Side-chain replacements in a nanobody against a bacterial DUF952 protein

The target, a bacterial DUF952 domain-containing protein or one domain of it: MFHIAQAARFEAAGRSGIYEPELYPLEGFIHCSFIEQVVPVANRLFKGQRNLVLLEFECAQLEAPVKLENLEGGEGLFPHLYGVLPVSAISTVHEFDCDTHGEFSLPAALSR

The starting nanobody, numbered sequentially along the chain: EVQLVESGGGLVQAGGSLRLSCVASGITYVNYQRAWYRQPPGNERDWVATIVYRFIFYADSVKGRFTVSRDNAKNTLYLQMNSLEPEDTATYYCWDNGSKIWGQGTLVTVSS

In silico complex, binder last:
């Protein structure tokens, strides 16, 4: 399971041990993605943005519930984490940059 | 098979320095989160430091005194410990989040 994060916000989470995206206090959950959803979400919502990283973690490492929901309309269900993301639950972090046209692709480690 | 082997522990006087090593085998992805933990005698295992991708985080109790580094060619994680205090006395463990594997630990004893 994955989450697209601002690098600076993830870096700040290292100090507290807990990652919260900017909208978490308002929404009460973290927007997550399965691997096949990452690029479509990135190109729809993050096109041209820099200083992003892709967080990778497993549901089994989380105490907070994950719900598959479609709260925004559109196609398919997305995993929503109803709680904060402990830094200790993150298995790895990937470089996540767009090209010169602002388009994203999967990191090489995930492209198989 | 994944293995982590710590070394470099020993007896040192307060104010002294030690460098711990954690050699990994069977891990091919260098961006997995790795961490140092320590377990003081008769106490719970405490987090010390984490490295994941390009980010390095430290517990407040060790900031400025401890430094994490790694050598990807040797698949080795280091913990440089300076200005050691008696409260740093513990068994130090290496952890890999990708494989969920702990090392066997290396004992550090800091005498006053």
């Amino acid at each position: 399971m994955f989450h697209i994060a601002q690098a600076a916000r993830f870096e700040a989470a290292g100090r507290s041990g807990i990652y919260e995206p900017e909208l978490y206090p308002l929404e009460g959950f973290i927007h997550c993605s399965f691997i096949e959803q990452v690029v479509p979400v990135a190109n729809r919502l993050f096109k041209g943005q820099r200083n992003l990283v892709l967080l990778e973690f497993e549901c089994a490492q989380l105490e907070a519930p994950v719900k598959l929901e479609n709260l925004e309309g559109g196609e398919g269900l997305f995993p929503h984490l109803y709680g904060v993301l402990p830094v200790s639950a993150i298995s790895t972090v990937h470089e996540f940059d767009c090209d010169t046209h602002g388009e994203f692709s999967l990191p090489a480690a995930l492209s198989r | 098979e994944v293995q982590l082997v710590e070394s470099g522990g020993g007896l040192v006087q307060a104010g002294g320095s030690l460098r711990l090593s954690c050699v990994a085998s069977g891990i091919t992805y260098v961006n997995y989160q790795r961490a140092w933990y320590r377990q003081p005698p008769g106490n719970e295992r405490d987090w010390v430091a984490t490295i994941v991708y390009r980010f390095i985080f430290y517990a407040d109790s060790v900031k400025g005194r401890f430094t994490v580094s790694r050598d990807n060619a040797k698949n080795t994680l280091y913990l440089q410990m300076n200005s050691l205090e008696p409260e740093d006395t513990a068994t130090y463990y290496c952890w890999d989040n990708g494989s969920k594997i702990w090392g066997q630990g290396t004992l550090v004893t800091v005498s006053s």

All structures and binding outcomes here were computed, and none was measured in an experiment.

Round 1. Given F57W+K100R, the variant was expected to surpass the starting design in binding the target. In the binder's CDR2, F57 had rested against target F10, E11 and G14, all helical residues. W57 kept those contacts, reached target V87 and hydrogen-bonded to the backbone of E11. Glycine leaves room on a helix surface for a broad ring, and tryptophan brings an NH donor that phenylalanine lacks. In CDR3, K100 had only packed against target Q61, whereas R100 also hydrogen-bonded to it. Either replacement could have supplied the gain, and both entered the baseline.

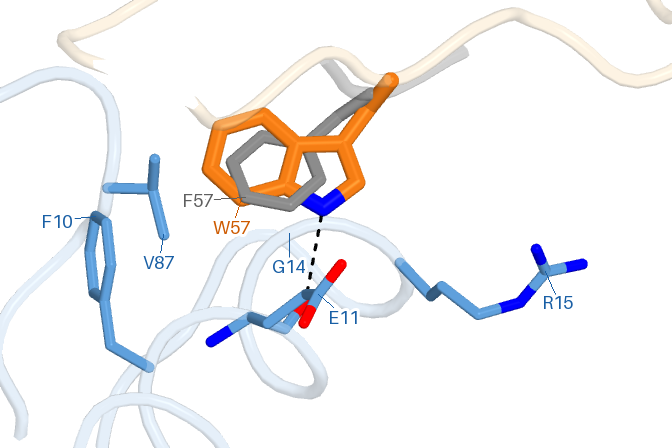
F57W beside target F10, E11, G14 and V87, with the old side chain gray, the new one orange and target residues blue. Each close-up shows one of several predicted models, with close polar atoms joined by dashes; only those that persist from model to model count as bonds in the text.

Round 2. Predicted affinity after V52Y was sharply reduced. The binder's V52, in CDR2, had fitted against target F10, T92 and V93, between the helix and a strand. With tyrosine there, the complex could not be modelled reliably. A space suited to a compact branched side chain probably could not take a phenol ring.

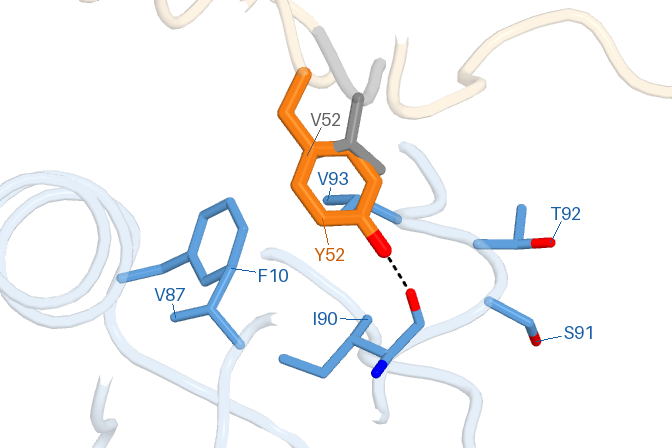
V52Y with target F10, T92 and V93.

Round 3. The sequence containing Q33L+R100Q was predicted to bind far more loosely than the baseline. The amide of binder Q33, in CDR1, had hydrogen-bonded to the backbone of target V87 and I90. Leucine cannot do that, and only the main-chain bond to target S91 survived. The shorter Q100 merely grazed target Q61. Binder W57 also lost target V87, while binder Y29 gained contact with target H94. Losing polar anchors at two sites plausibly explained the drop, though their shares could not be separated.

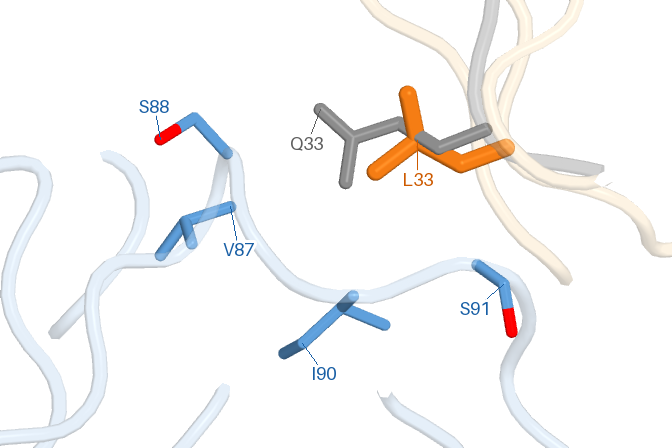
Q33L with target V87, I90 and S91.

Round 4. Against the baseline, Y32K+F55W likely lost on binding. In CDR1, Y32 had packed against target T92, while K32 only brushed S91 and T92. In CDR2, W55 retained the contacts of F55 with target F10, E11 and V53, and added A7 and a hydrogen bond to E11. Binder N31 gained a main-chain bond to target V93, but W57 slipped off target V87. The new contacts did not translate into a better prediction, perhaps because the larger ring disturbed its neighbors.

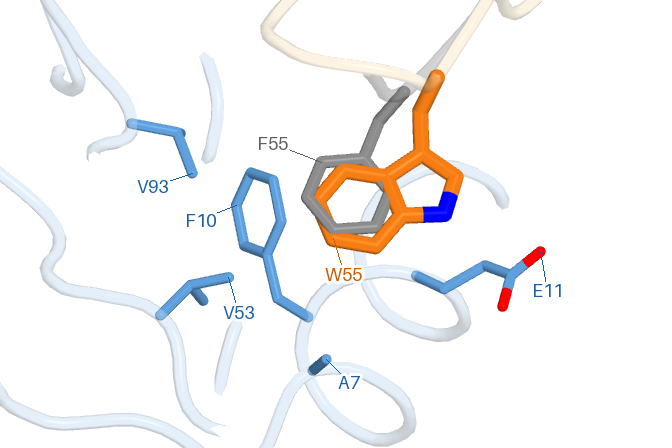
F55W with target A7, F10, E11 and V53.

Round 5. With F55G+N97D, the variant was expected to fall far short of the baseline, and it had no dependable bound arrangement. Glycine removed the binder ring that had covered target F10, E11 and V53. In CDR3, N97 had hydrogen-bonded to the backbone of target S88, and aspartate offers a negative charge with no side-chain donor. Either change might have been responsible.

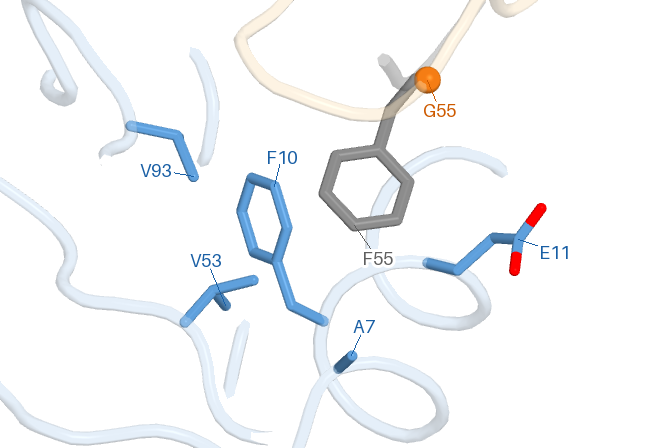
F55G, laid onto the earlier design's pose, with target F10, E11 and V53.

Round 6. After F55E+N97S, computed affinity was greatly reduced. The model could not settle on a complex, so the new contacts were unknown. In the old arrangement, binder E55 would have put a carboxylate against hydrophobic target F10 and V53, near the like charge of E11. Binder S97 might also have been too short to reach the backbone of target S88.

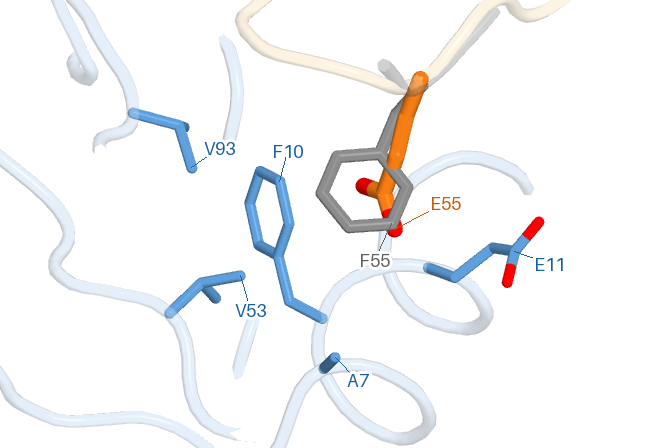
F55E, superimposed on the earlier design's pose, near target F10, E11 and V53.

Round 7. The sequence carrying W57T+R100Q was predicted to bind much more loosely, and its placement on the target was uncertain. Threonine is too small to span target F10, E11, G14 and V87 as the binder's W57 had, and Q100 gave up the arginine that had bonded to target Q61. Both changes probably stripped away useful contact, but neither was isolated.

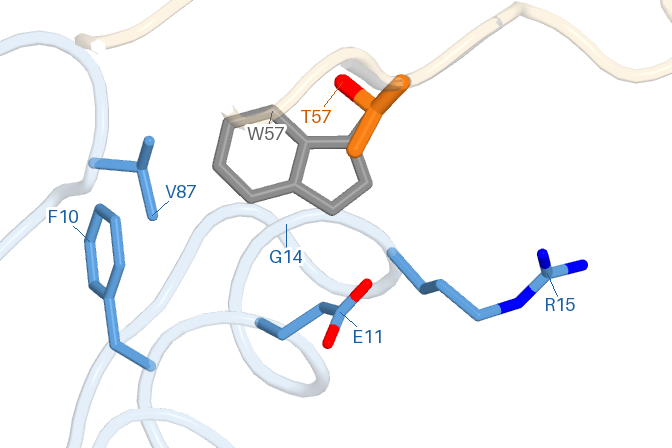
W57T, placed on the earlier design's pose, with target F10, E11, G14 and V87.

Round 8. F55L likely lost to the baseline on binding, by a wide margin. This single replacement left the nanobody without a credible docking position. Leucine preserves hydrophobic character, so that alone was evidently insufficient at binder position 55. The patch formed by target F10, E11 and V53 seemed to need the flat face and particular size of a phenyl ring.

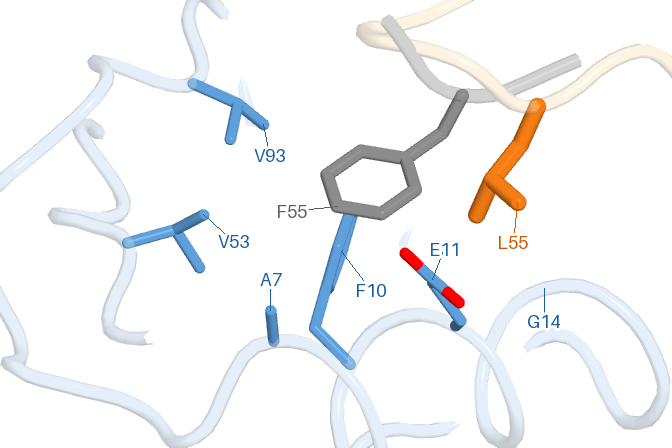
F55L with target F10, E11 and V53.

Round 9. Given N31S+R100K, the variant was expected to roughly equal the baseline, which stayed unchanged. In CDR1, S31 kept the backbone hydrogen bond that N31 had made to target T92 and added another bond to that residue. K100 lost the arginine's bond to target Q61 and only skimmed Q61 and S88, while binder W57 lost target V87. A small gain may have offset a small loss, or neither replacement mattered much.

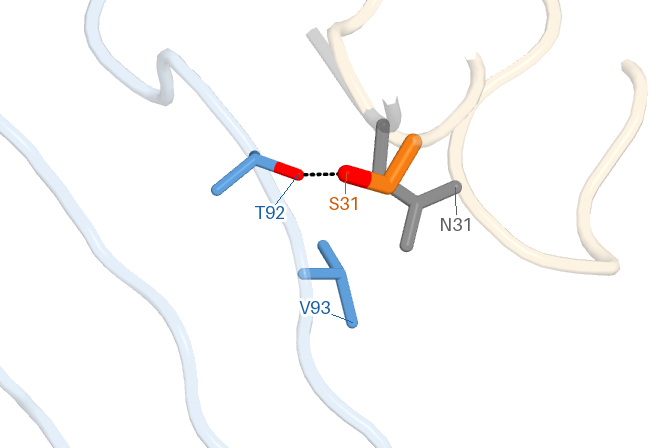
N31S with target T92 and V93.

Round 10. Modelled affinity after Q33E fell steeply, and no trustworthy complex emerged. Glutamate has nearly the shape of glutamine, but cannot donate hydrogen bonds to backbone carbonyls, the likely partners of binder Q33 at target V87 and I90. It would also put a negative charge beside those oxygens. Together with the leucine of round 3, this pointed to a need for the amide donor.

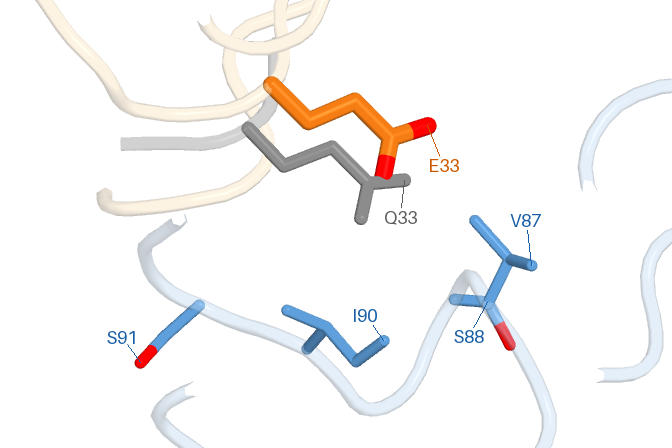
Q33E with target V87, I90 and S91.

Round 11. The sequence containing F55P was predicted to bind far more loosely than the baseline. Its position on the target could not be established. Proline takes away the aromatic surface that had met target F10, E11 and V53, and its constrained backbone might also have reshaped the binder's CDR2 turn.

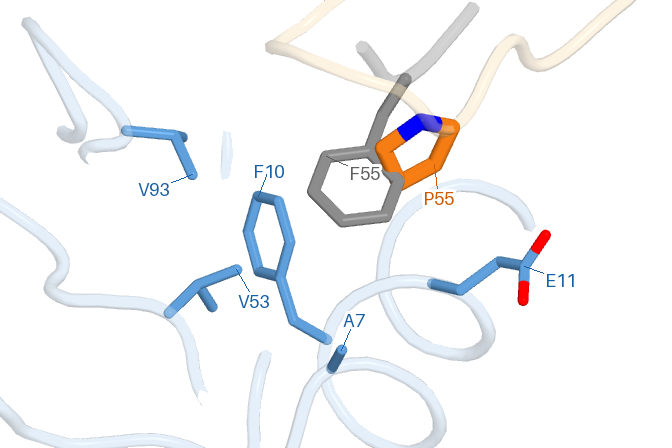
F55P with target F10, E11 and V53.

Round 12. Against the baseline, Y53I+F55K likely lost heavily on binding. In CDR2, Y53 had lain against target V53, V93 and E95, but the variant gave no reliable structure to compare. Although binder K55 could in principle have paired with target E11, it offered no ring for F10. Since F55L and F55P had each been so damaging alone, the lysine could account for the result, leaving the effect of isoleucine unknown.

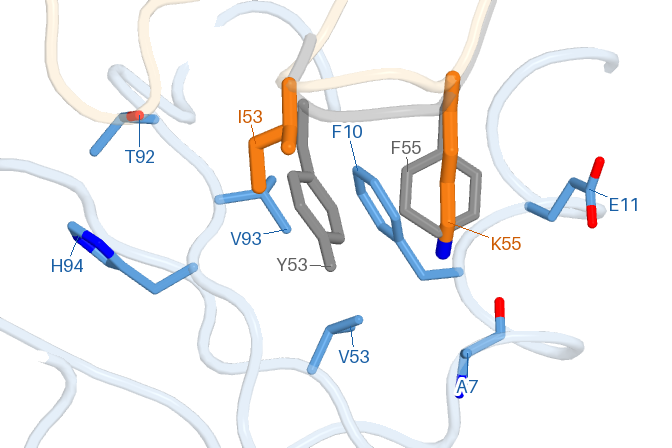
Y53I+F55K, laid onto the earlier design's pose, with target F10, E11, V53 and V93.

Round 13. With F55W alone, the variant was expected to fall well short of the baseline. Binder W55 again touched target A7, F10, E11 and V53, this time without the hydrogen bond to E11, and W57 again lost target V87. That lost contact was a poor explanation, since the tie in round 9 shared it. The indole may simply have fitted less well, but the contacts did not account for the size of the drop, which exceeded that seen alongside Y32K.

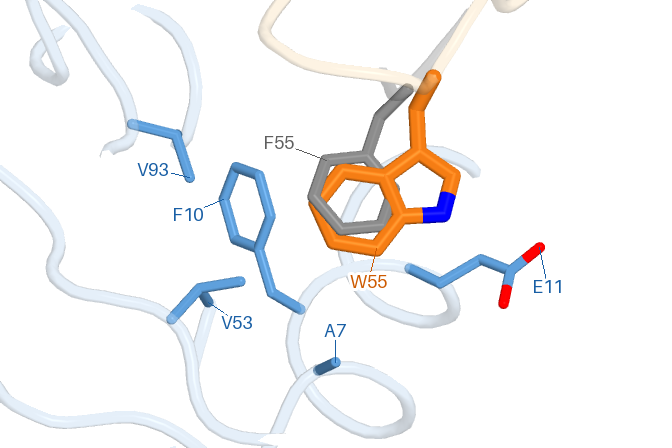
F55W on its own, with target A7, F10, E11 and V53.

Round 14. Predicted affinity after Y53N improved. The binder's tyrosine had packed against target V53, V93 and E95. Asparagine kept only V93, but also hydrogen-bonded to its backbone. Next door, binder R54 formed a salt bridge with target E95, and F55 gained contact with target V93. A short amide seemed to suit this strand better than a bulky ring, satisfying a backbone group and perhaps clearing the arginine's path to E95. Y53N joined the baseline.

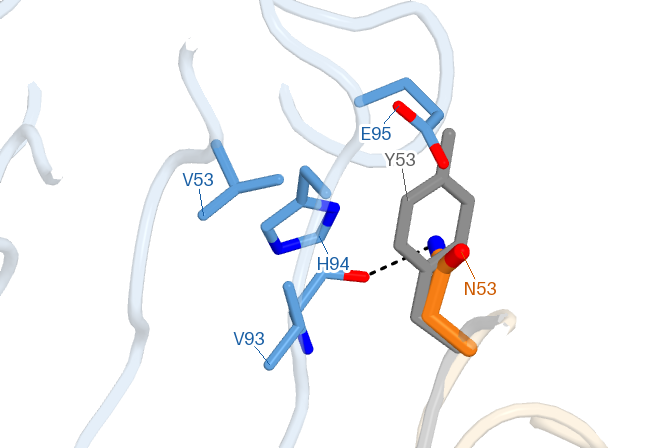
Y53N with target V53, V93 and E95.

Round 15. The sequence containing Y29S+Y32Q was predicted to bind about as tightly as the baseline, and was not adopted. In CDR1, Y29 had packed against target T92 and A109, whereas S29 made no lasting contact. Y32 had rested on target S91, and Q32 only lightly touched S91 and T92. Binder N31 shifted its backbone bond from target T92 to V93 and packed there, while V52 lost T92. The two rings appeared dispensable, possibly because the loop could readjust along the strand.

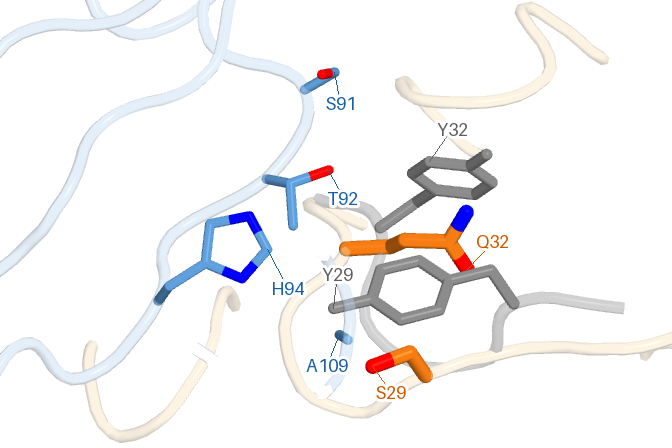
Y29S+Y32Q with target S91, T92 and A109.

Round 16. N31S+Q33E likely lost badly to the baseline on binding, with no convincing complex predicted. Binder N31 had bonded to target T92, and Q33 to target V87, I90 and S91. S31 had been tolerated in round 9, whereas E33 alone had been enough for a severe loss, so the glutamate was the probable cause.

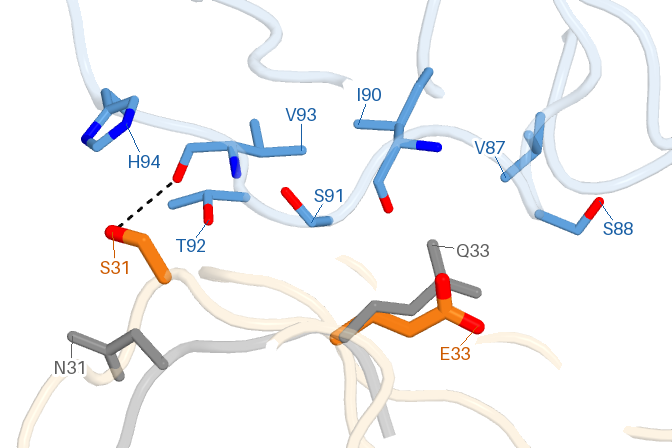
N31S+Q33E with target V87, I90, S91 and T92.

Round 17. Given N97G+G98A, the variant was expected to surpass the baseline. In CDR3, N97 had bonded to the backbone of target S88 and packed against S91, while G97 only grazed I90 and S91. A98 just reached target S91, where G98 had made no steady contact. The gains lay elsewhere: binder R100 now bonded to the backbone of target S88, and W95 packed against that residue. Binder Y32 moved from target S91 to T92. Removing the asparagine may have let CDR3 settle closer, although the two replacements were not separated. Both were kept.

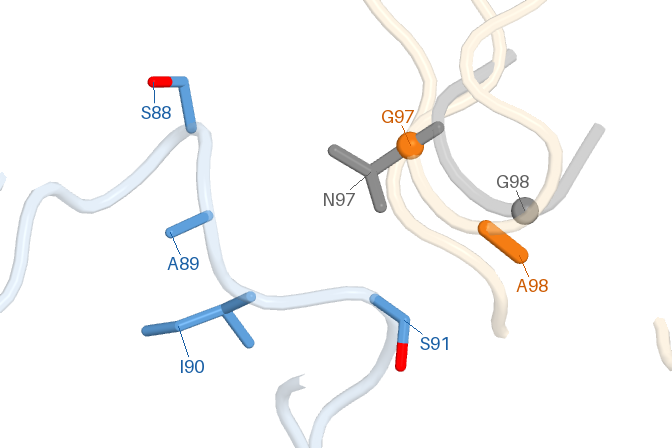
N97G+G98A with target S88, I90 and S91.

The best design overall carried Y53N+F57W+N97G+G98A+K100R. It had a confidently modelled interface and was predicted to bind far better than the starting nanobody.

Its sequence: EVQLVESGGGLVQAGGSLRLSCVASGITYVNYQRAWYRQPPGNERDWVATIVNRFIWYADSVKGRFTVSRDNAKNTLYLQMNSLEPEDTATYYCWDGASRIWGQGTLVTVSS

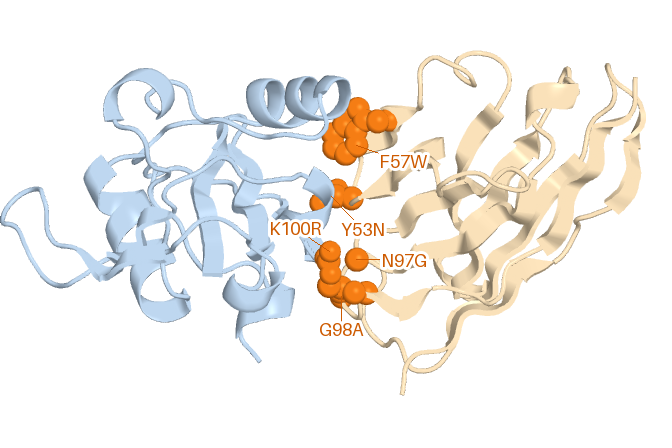
The final complex, with the target pale blue, the binder pale orange and side chains that differ from the start as orange spheres.

The predictions favored a binder that covered the target's F10 and E11 helix with well-fitted hydrophobic side chains. That meant phenylalanine at binder position 55, where every alternative tried came with a loss, compact valine at 52, and a large aromatic at 57, with tryptophan reaching over target G14 to V87.

From target V87 to E95, they favored hydrogen bonds to the backbone. Binder Q33 served target V87, I90 and S91, and N53 served V93, with R54 beside it pairing with E95. In CDR3, the preferred combination was small residues at 97 and 98 with arginine at 100, which bridged target Q61 and S88, although lysine there had tied when paired with N31S. Binder positions 29, 31 and 32 appeared more forgiving.

The changes to avoid, on these predictions, were bulk at binder position 52, replacement of F55 even by leucine or tryptophan, an acidic or nonpolar side chain at 33, and shrinking 57 and 100 together.